# Reading an Interface Edit by Edit: A Nanobody Against a DUF2508 Family Protein

The target was a DUF2508 family protein from Bacillota, and the binder was a nanobody of 114 residues.

Target sequence: MLVFGLSQPKNEKEIERKALLKALRQAEHEMDVALSYFHESTDPEIIDHAIYLMEAAKKKYSYFLKKARQENLFTS

Starting nanobody: QVQLVESGGGLVQVGGSLRLSCVVSGSISSLGSMGWYRQAPGKRREMVADISRSGSTDYAGSVKGRFTISRDNAKKTSYLQMNNVKPEDTGVYYCRLILDDFYWGQGTQVTVSS

Folding the sequences together gives this model.
Amino acid sequence: MLVFGLSQPKNEKEIERKALLKALRQAEHEMDVALSYFHESTDPEIIDHAIYLMEAAKKKYSYFLKKARQENLFTS
Amino acid sequence: QVQLVESGGGLVQVGGSLRLSCVVSGSISSLGSMGWYRQAPGKRREMVADISRSGSTDYAGSVKGRFTISRDNAKKTSYLQMNNVKPEDTGVYYCRLILDDFYWGQGTQVTVSS
């Protein structure tokens, strides 16, 4: 059971910070993908899918950005 | 090397307006999320406004309806238009950029006088 004692708070914070950056970049990429569907498709089912994708991506972005503020993860 | 430079701060009377600019320099082709934060003496840095790469905005409740964030990707610049300023808006305003890391400017002082 080495999990309990091995991670220092600063090491865990840096890991969380890196994962957060990755999650934020992914959420912005998902918004870009949704936007491309809106611009490139005339298929109503594809456009409807893009609406849900954009909303989900915006929620993900907002969540992780707020988490970064609350956890003071903007600096290493 | 990515650098953020804020400008446009200064002294402004209560009820007045001020426009802050943040220019991003360095060898980058596109920008991620940008935002504005502020810090008053003795207080924690707080979010003021955020704008995503796609243009979605969010604001702190205390500035909603008075401040507007915008961006010009061709100029690699974010703007914060501050209208109807209040004494509570006094502080150092920092620009934030998200890329492969979080980047901050050095800050620009805004002082609201009565």

The site lay mostly on the target's helices, with L73 and F74 in a loop near its C-terminal end. It mixed greasy residues (L21, L24, L65), charged ones (R17, E28, D32, R69) and the aromatic Y61, which can both pack and hydrogen bond.

The starting binder met this surface with three loops and some framework. In CDR1, S33 bonded to E28 and Y61. In CDR2, D50 bonded to Y61, while R53 formed a salt bridge with D32. In CDR3, D101 paired with R17, and F102 packed against L21, L24, L73 and F74. Framework residues Y37, M47 and W104 packed near R69 and F74.

Every structure and outcome below came from a structure prediction model; no experiment has confirmed any of them. Each round tested one or two replacements on the reference, meaning the best design so far.

## 1. D50->M and F102->E

Against the reference, the D50->M, F102->E variant lost on predicted affinity, by a wide margin, so the starting design remained the reference. D50, in CDR2, had hydrogen bonded to the target's Y61 and packed on Y61 and L65. F102, in CDR3, had packed on L21, L24, L73 and F74. The variant's own contacts could not be modelled reliably. A charged glutamate probably suited that greasy pocket poorly, though the round could not separate the two replacements.

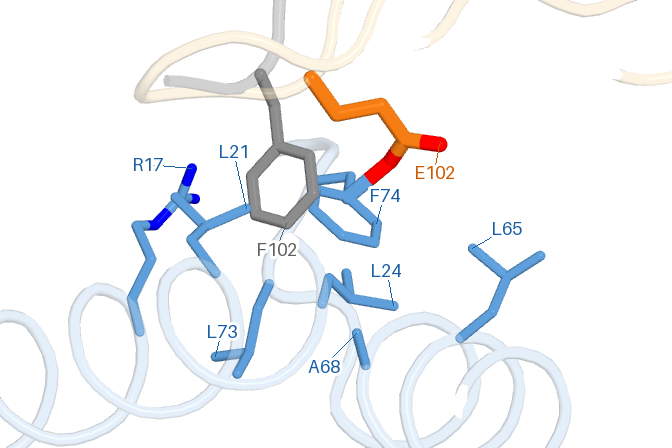
Close-up of F102->E, with the old side chain gray, the new one orange, and target residues including L21, L24, L73 and F74 blue. In every panel, a dashed line is a polar contact in that particular model; the discussion ignores those that don't recur across predictions.

## 2. G32->V and L99->F

As for G32->V with L99->F, the binder ended up binding much worse, according to the prediction, and the reference stayed put. G32, in CDR1, had made only slight contact with the target's E28, and L99, in CDR3, with L21 and R25. Both new side chains were larger, so crowding is a possible cause, but no trustworthy pose was available to show it.

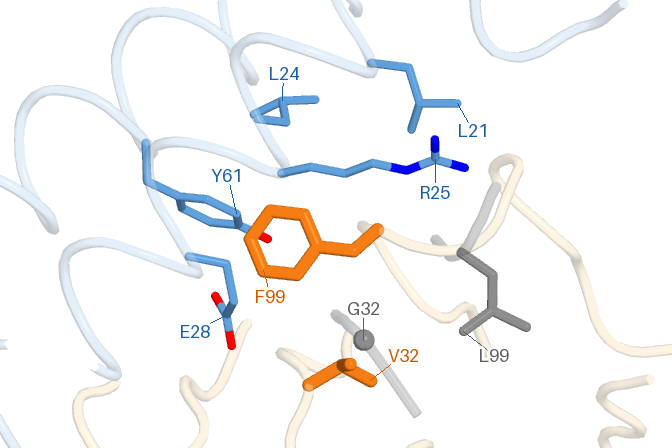
Close-up of L99->F and G32->V, with target residues including L21, R25 and E28.

## 3. I51->T

Relative to the reference, I51->T was predicted to bind far worse, and it was not kept. I51 sat in CDR2 and had only grazed the target's Y61. So small a contact does not explain so large a predicted loss. Threonine is more polar than isoleucine, and the change may have mattered within the nanobody itself, but that is only an inference.

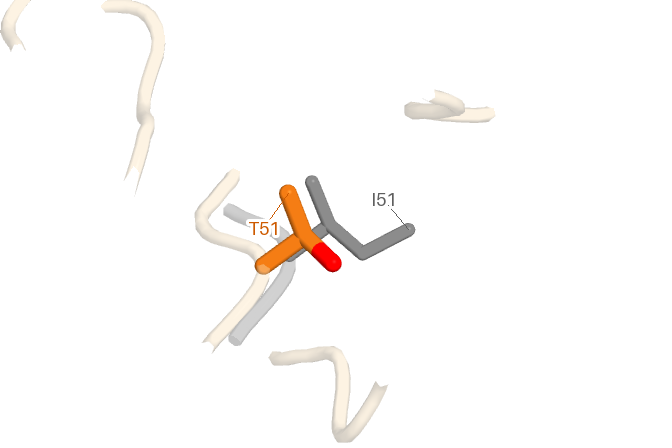
Close-up of I51->T, with no target residue close enough to be drawn.

## 4. L99->H

With L99->H in place, the target was engaged worse than by the reference, as modelled, and the reference was unchanged. This CDR3 leucine had touched the target's L21 and R25 only lightly. Histidine brings a ring where leucine had none, which may have fitted less well, yet the original contact was too slight to account for the result with any certainty.

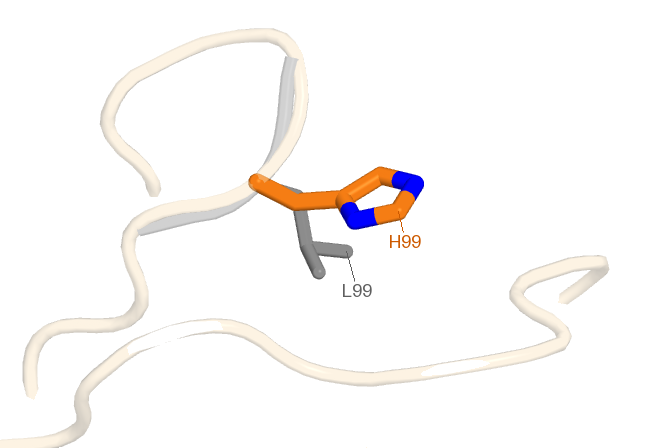
Close-up of L99->H, with no target residue close enough to be drawn.

## 5. D50->L and F102->L

After D50->L and F102->L, the binder was predicted to bind much more loosely, and the starting design was still the reference. D50 had supplied a hydrogen bond to the target's Y61, which leucine's side chain cannot make. F102 had packed across L21, L24, L73 and F74; leucine is also greasy, but smaller and not aromatic. Either loss could have contributed, and the new contacts were not reliably predicted.

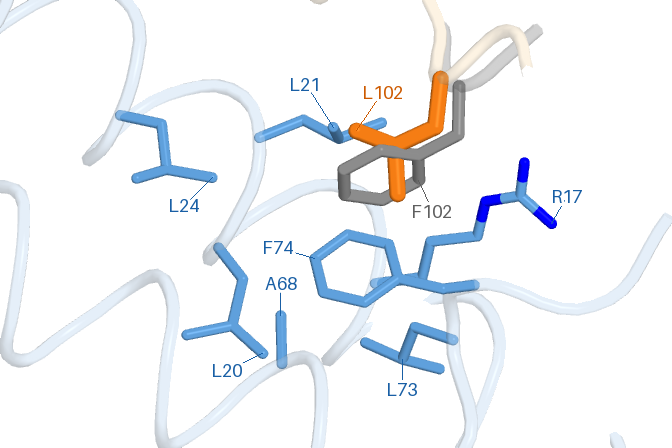
Close-up of F102->L, with target residues including L21, L24, L73 and F74.

## 6. D50->M and R53->K

Put simply, D50->M with R53->K made this binder stick to the target far less tightly, in the model's estimate, and the reference held. Both positions lie in CDR2. Methionine could not replace D50's side-chain hydrogen bond to Y61. R53 had formed a salt bridge with the target's D32, and its backbone had bonded to E28. Lysine keeps the positive charge, so charge alone does not explain the loss, and the pair cannot be untangled.

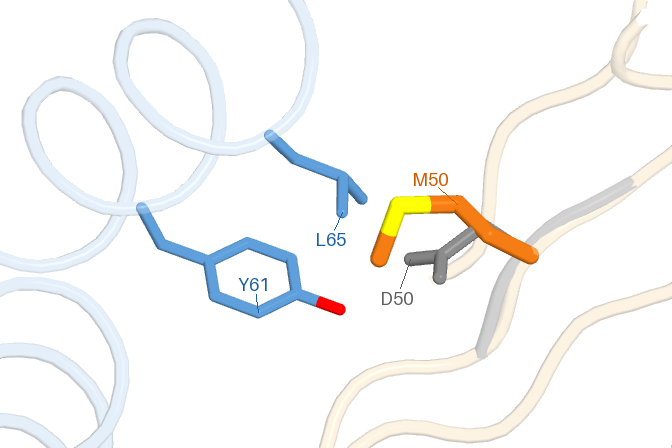
Close-up of D50->M, the variant laid onto the earlier design's pose, with target residues Y61 and L65.

## 7. S33->R and D101->G

Against the reference, the S33->R, D101->G variant lost heavily on predicted affinity, and it was set aside. S33, in CDR1, had hydrogen bonded to the target's E28 and Y61. D101, in CDR3, had held a salt bridge with R17. Glycine has no charged side chain with which to keep that bridge, a likely part of the loss, but the effect of the arginine at 33 stayed hidden.

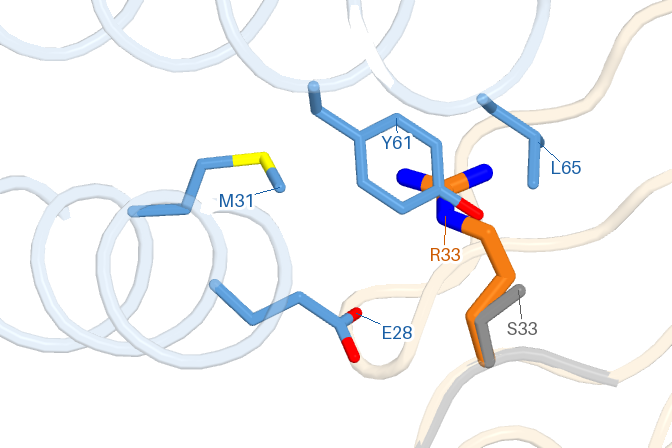
Close-up of S33->R, the variant laid onto the earlier design's pose, with target residues including E28 and Y61.

## 8. S56->F

As for S56->F, the binder ended up with better predicted binding, and this design became the new reference. S56, in CDR2, had barely met the target's K58. The phenylalanine packed on both K58 and Y61. A large aromatic side chain can cover far more surface than serine, which probably explains the gain.

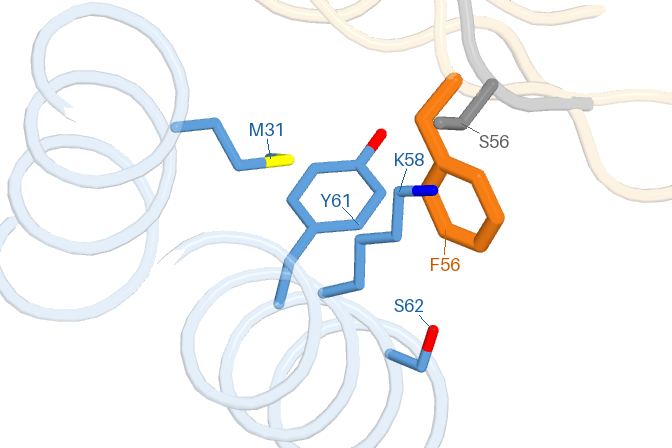
Close-up of S56->F, with target residues including M31, K58 and Y61.

## 9. S52->R and R96->Q

Relative to the reference, S52->R with R96->Q was predicted to bind better, and the pair was carried forward. In CDR2, S52 had packed on the target's Y61. R52 kept that packing and added side-chain hydrogen bonds to S62 and to the backbone of K58. In CDR3, Q96 kept only a light touch on F74, where R96 had packed. Elsewhere, R53 gained a salt bridge with E28, while D50 lost its bond to Y61. The added polar contacts of R52 offer a plausible reason, but the replacements were not tested apart.

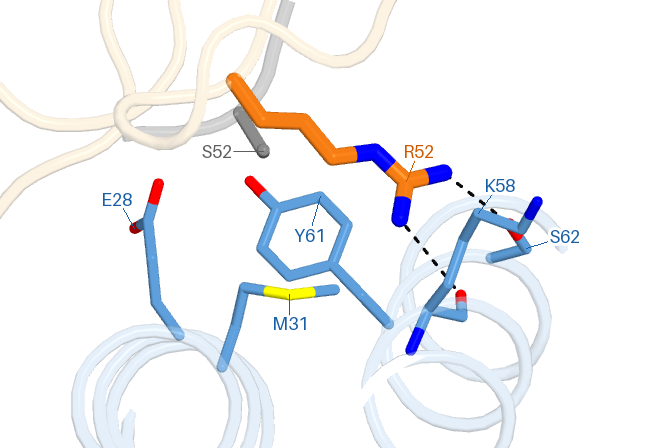
Close-up of S52->R, with target residues including K58, Y61 and S62.

## 10. R52->F and D100->E

With R52->F and D100->E in place, the target was engaged worse than by the reference, as computed, so R52 and D100 stayed. F52 packed on the target's E28, M31, K58 and Y61, but the hydrogen bonds to S62 and the K58 backbone were gone, as was R53's salt bridge with E28. In CDR3, position 100 made the same slight contacts with L21 and R25 as before. Broader packing apparently did not repay the lost polar contacts, though D100->E could have contributed.

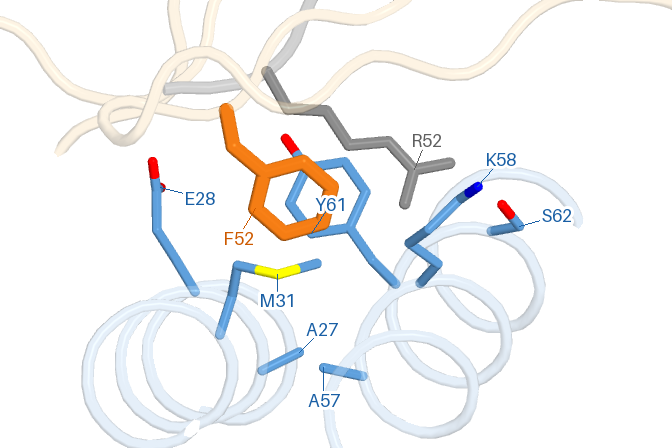
Close-up of R52->F, with target residues including E28, M31, K58 and Y61.

## 11. L99->N

After L99->N, the binder was predicted to bind about as before, and without a gain the reference was retained. Both leucine and asparagine only skimmed the target's L21 and R25. F102 lost its packing on L20, with little predicted consequence. A side chain with so little contact may simply leave room for a polar substitute.

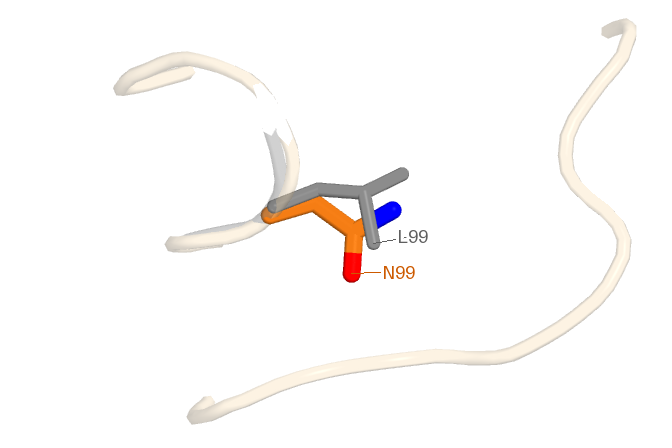
Close-up of L99->N, with no target residue close enough to be drawn.

## 12. S33->A and F102->I

Put simply, S33->A with F102->I made this binder stick to the target less tightly, in the prediction, and neither was adopted. A33 lost the hydrogen bonds to the target's E28 and Y61, keeping only faint contact. I102 packed on L21 and F74 but no longer on L20, L24 or L73. A new bond from the binder's R44 to N72 did not make up the difference. The smaller, non-aromatic isoleucine probably covered the pocket less well, but alanine's share is unknown.

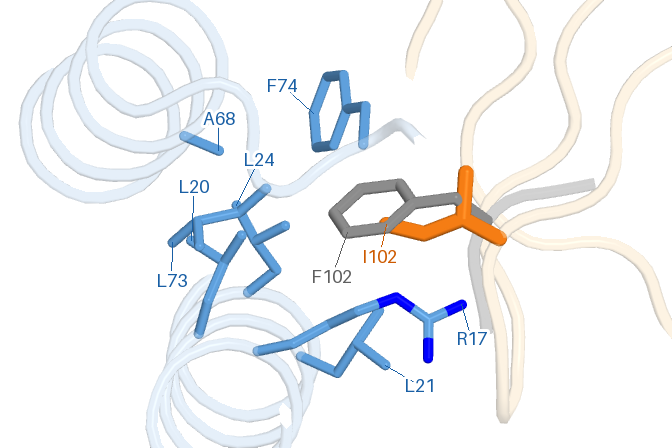
Close-up of F102->I, with target residues including L21, L24, L73 and F74.

## 13. F56->L and F102->M

Against the reference, the F56->L, F102->M variant lost on predicted affinity by a large margin, so both phenylalanines remained. F56 had packed on the target's M31 and K58, and F102 on L20, L21, L24, L73 and F74. Both replacements were greasy but gave up an aromatic ring, which may have weakened the packing. The model gave no dependable pose to confirm this.

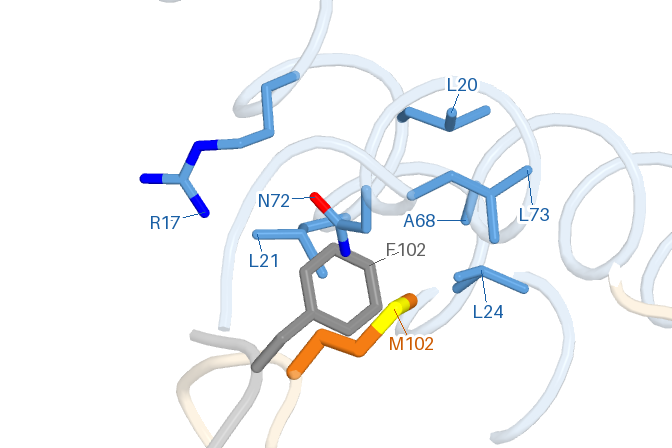
Close-up of F102->M, with target residues including L20, L21, L24 and L73.

## 14. S33->L and I98->V

As for S33->L with I98->V, the binder again ended up with better predicted binding, and the pair entered the reference. L33 gave up serine's hydrogen bonds to E28 and Y61 but still packed on Y61. In CDR3, V98 made slight contact with L24 and Y61, fewer residues than I98 had reached. The greasier leucine may suit Y61's ring, but the contact list shows no clear source for the gain, nor which replacement earned it.

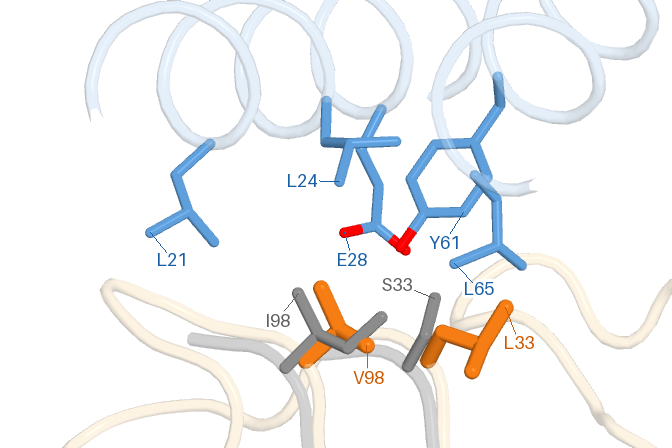
Close-up of S33->L and I98->V, with target residues including L24, E28 and Y61.

## 15. S54->K and D58->N

Relative to the reference, S54->K with D58->N was predicted to bind far worse, and the previous design stood. Both positions are in CDR2. S54 had packed on the target's M31, and D58 had lightly touched S62. A long, charged lysine may have fitted poorly against M31, but the new contacts were uncertain and the replacements came together.

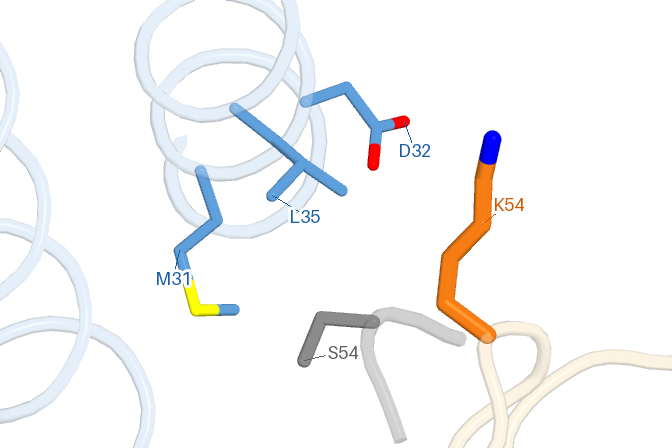
Close-up of S54->K, with target residues M31, D32 and L35.

## 16. L33->I

With L33->I in place, the target was engaged far worse than by the reference, by computation, and L33 was kept. Isoleucine packed on the target's Y61, as leucine had, and on E28 as well. The one listed loss was R52's hydrogen bond to the backbone of K58. Since the two side chains are similarly greasy and similar in size, a subtle difference in shape may matter, but the contacts do not fully explain so large a drop.

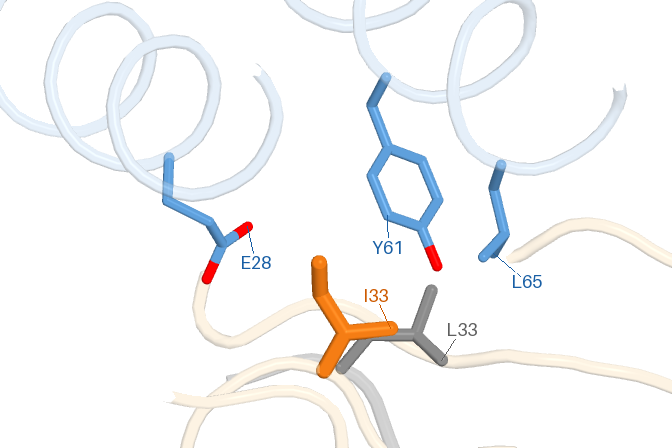
Close-up of L33->I, with target residues E28, Y61 and L65.

## 17. R53->D and D100->E

After R53->D and D100->E, the binder was predicted to bind much more loosely, and the reference did not change. R53 had made salt bridges with the target's E28 and D32. Aspartate reversed the charge, placing negative near negative, so repulsion is a likely cause. Position 100 had made only slight contact with L21 and R25, but its contribution was not isolated.

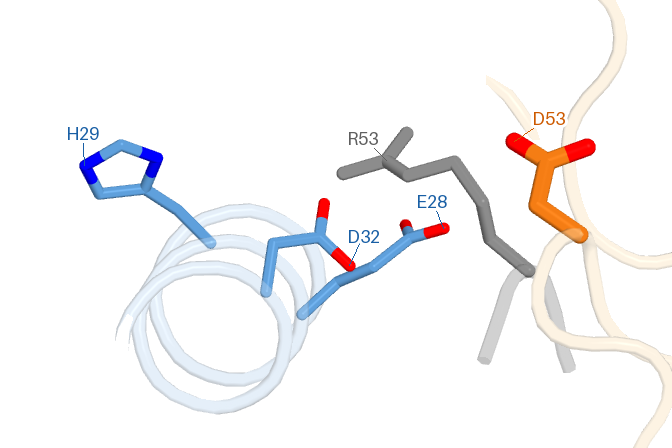
Close-up of R53->D, with target residues E28, H29 and D32.

## 18. D101->G

Put simply, D101->G made this binder stick to the target far less tightly, in the model's view, and D101 was retained. This CDR3 aspartate had formed a salt bridge with the target's R17. Glycine offers no side-chain charge to answer the arginine, which probably accounts for much of the loss. Here the replacement stood alone.

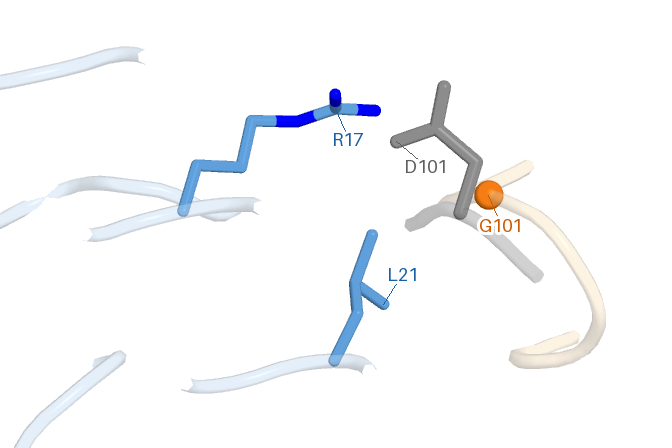
Close-up of D101->G, with target residues R17 and L21.

## The final design

The overall best was the design from round 14, carrying S33->L, S52->R, S56->F, R96->Q and I98->V. It was predicted to bind far better than the start, with moderate confidence in its interface.

Final nanobody: QVQLVESGGGLVQVGGSLRLSCVVSGSISSLGLMGWYRQAPGKRREMVADIRRSGFTDYAGSVKGRFTISRDNAKKTSYLQMNNVKPEDTGVYYCQLVLDDFYWGQGTQVTVSS

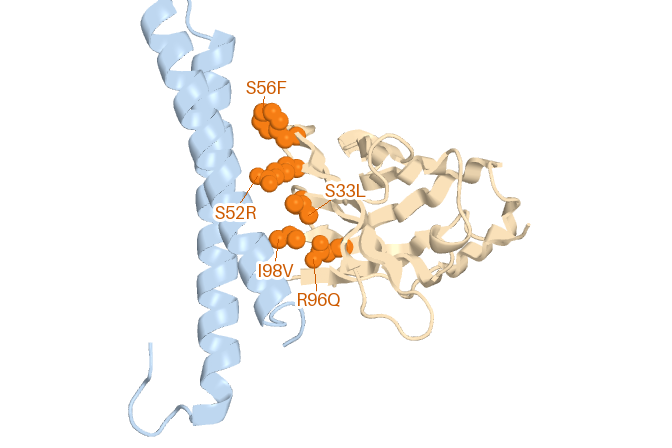
The whole final complex, with the target pale blue, the binder pale orange, and side chains that differ from the start shown as orange spheres.

## What this target wants from a binder

The predictions favor an aromatic residue at 102, set among L20, L21, L24, L73 and F74. Glutamate, leucine, isoleucine and methionine all accompanied predicted losses there, though always alongside a second replacement. They also favor a negative charge at 101 to meet R17; its removal alone was costly in the model.

In CDR2, arginine at 53 suits the acidic pair E28 and D32. Aspartate and even lysine came with large predicted losses, each in a pair. Phenylalanine at 56 is favored over serine, and leucine there fell short in a paired test. Arginine at 52 looks useful for its polar contacts with K58 and S62, with the same reservation.

Position 33 seems to favor leucine beside Y61, and isoleucine is a poor substitute by prediction. Position 51 looks best left as isoleucine. Position 99 touches little and accepted asparagine, but not histidine in an earlier background. The broader caution is to avoid losing charge partners, putting charge into the greasy pocket, or assuming that more packing means tighter predicted binding.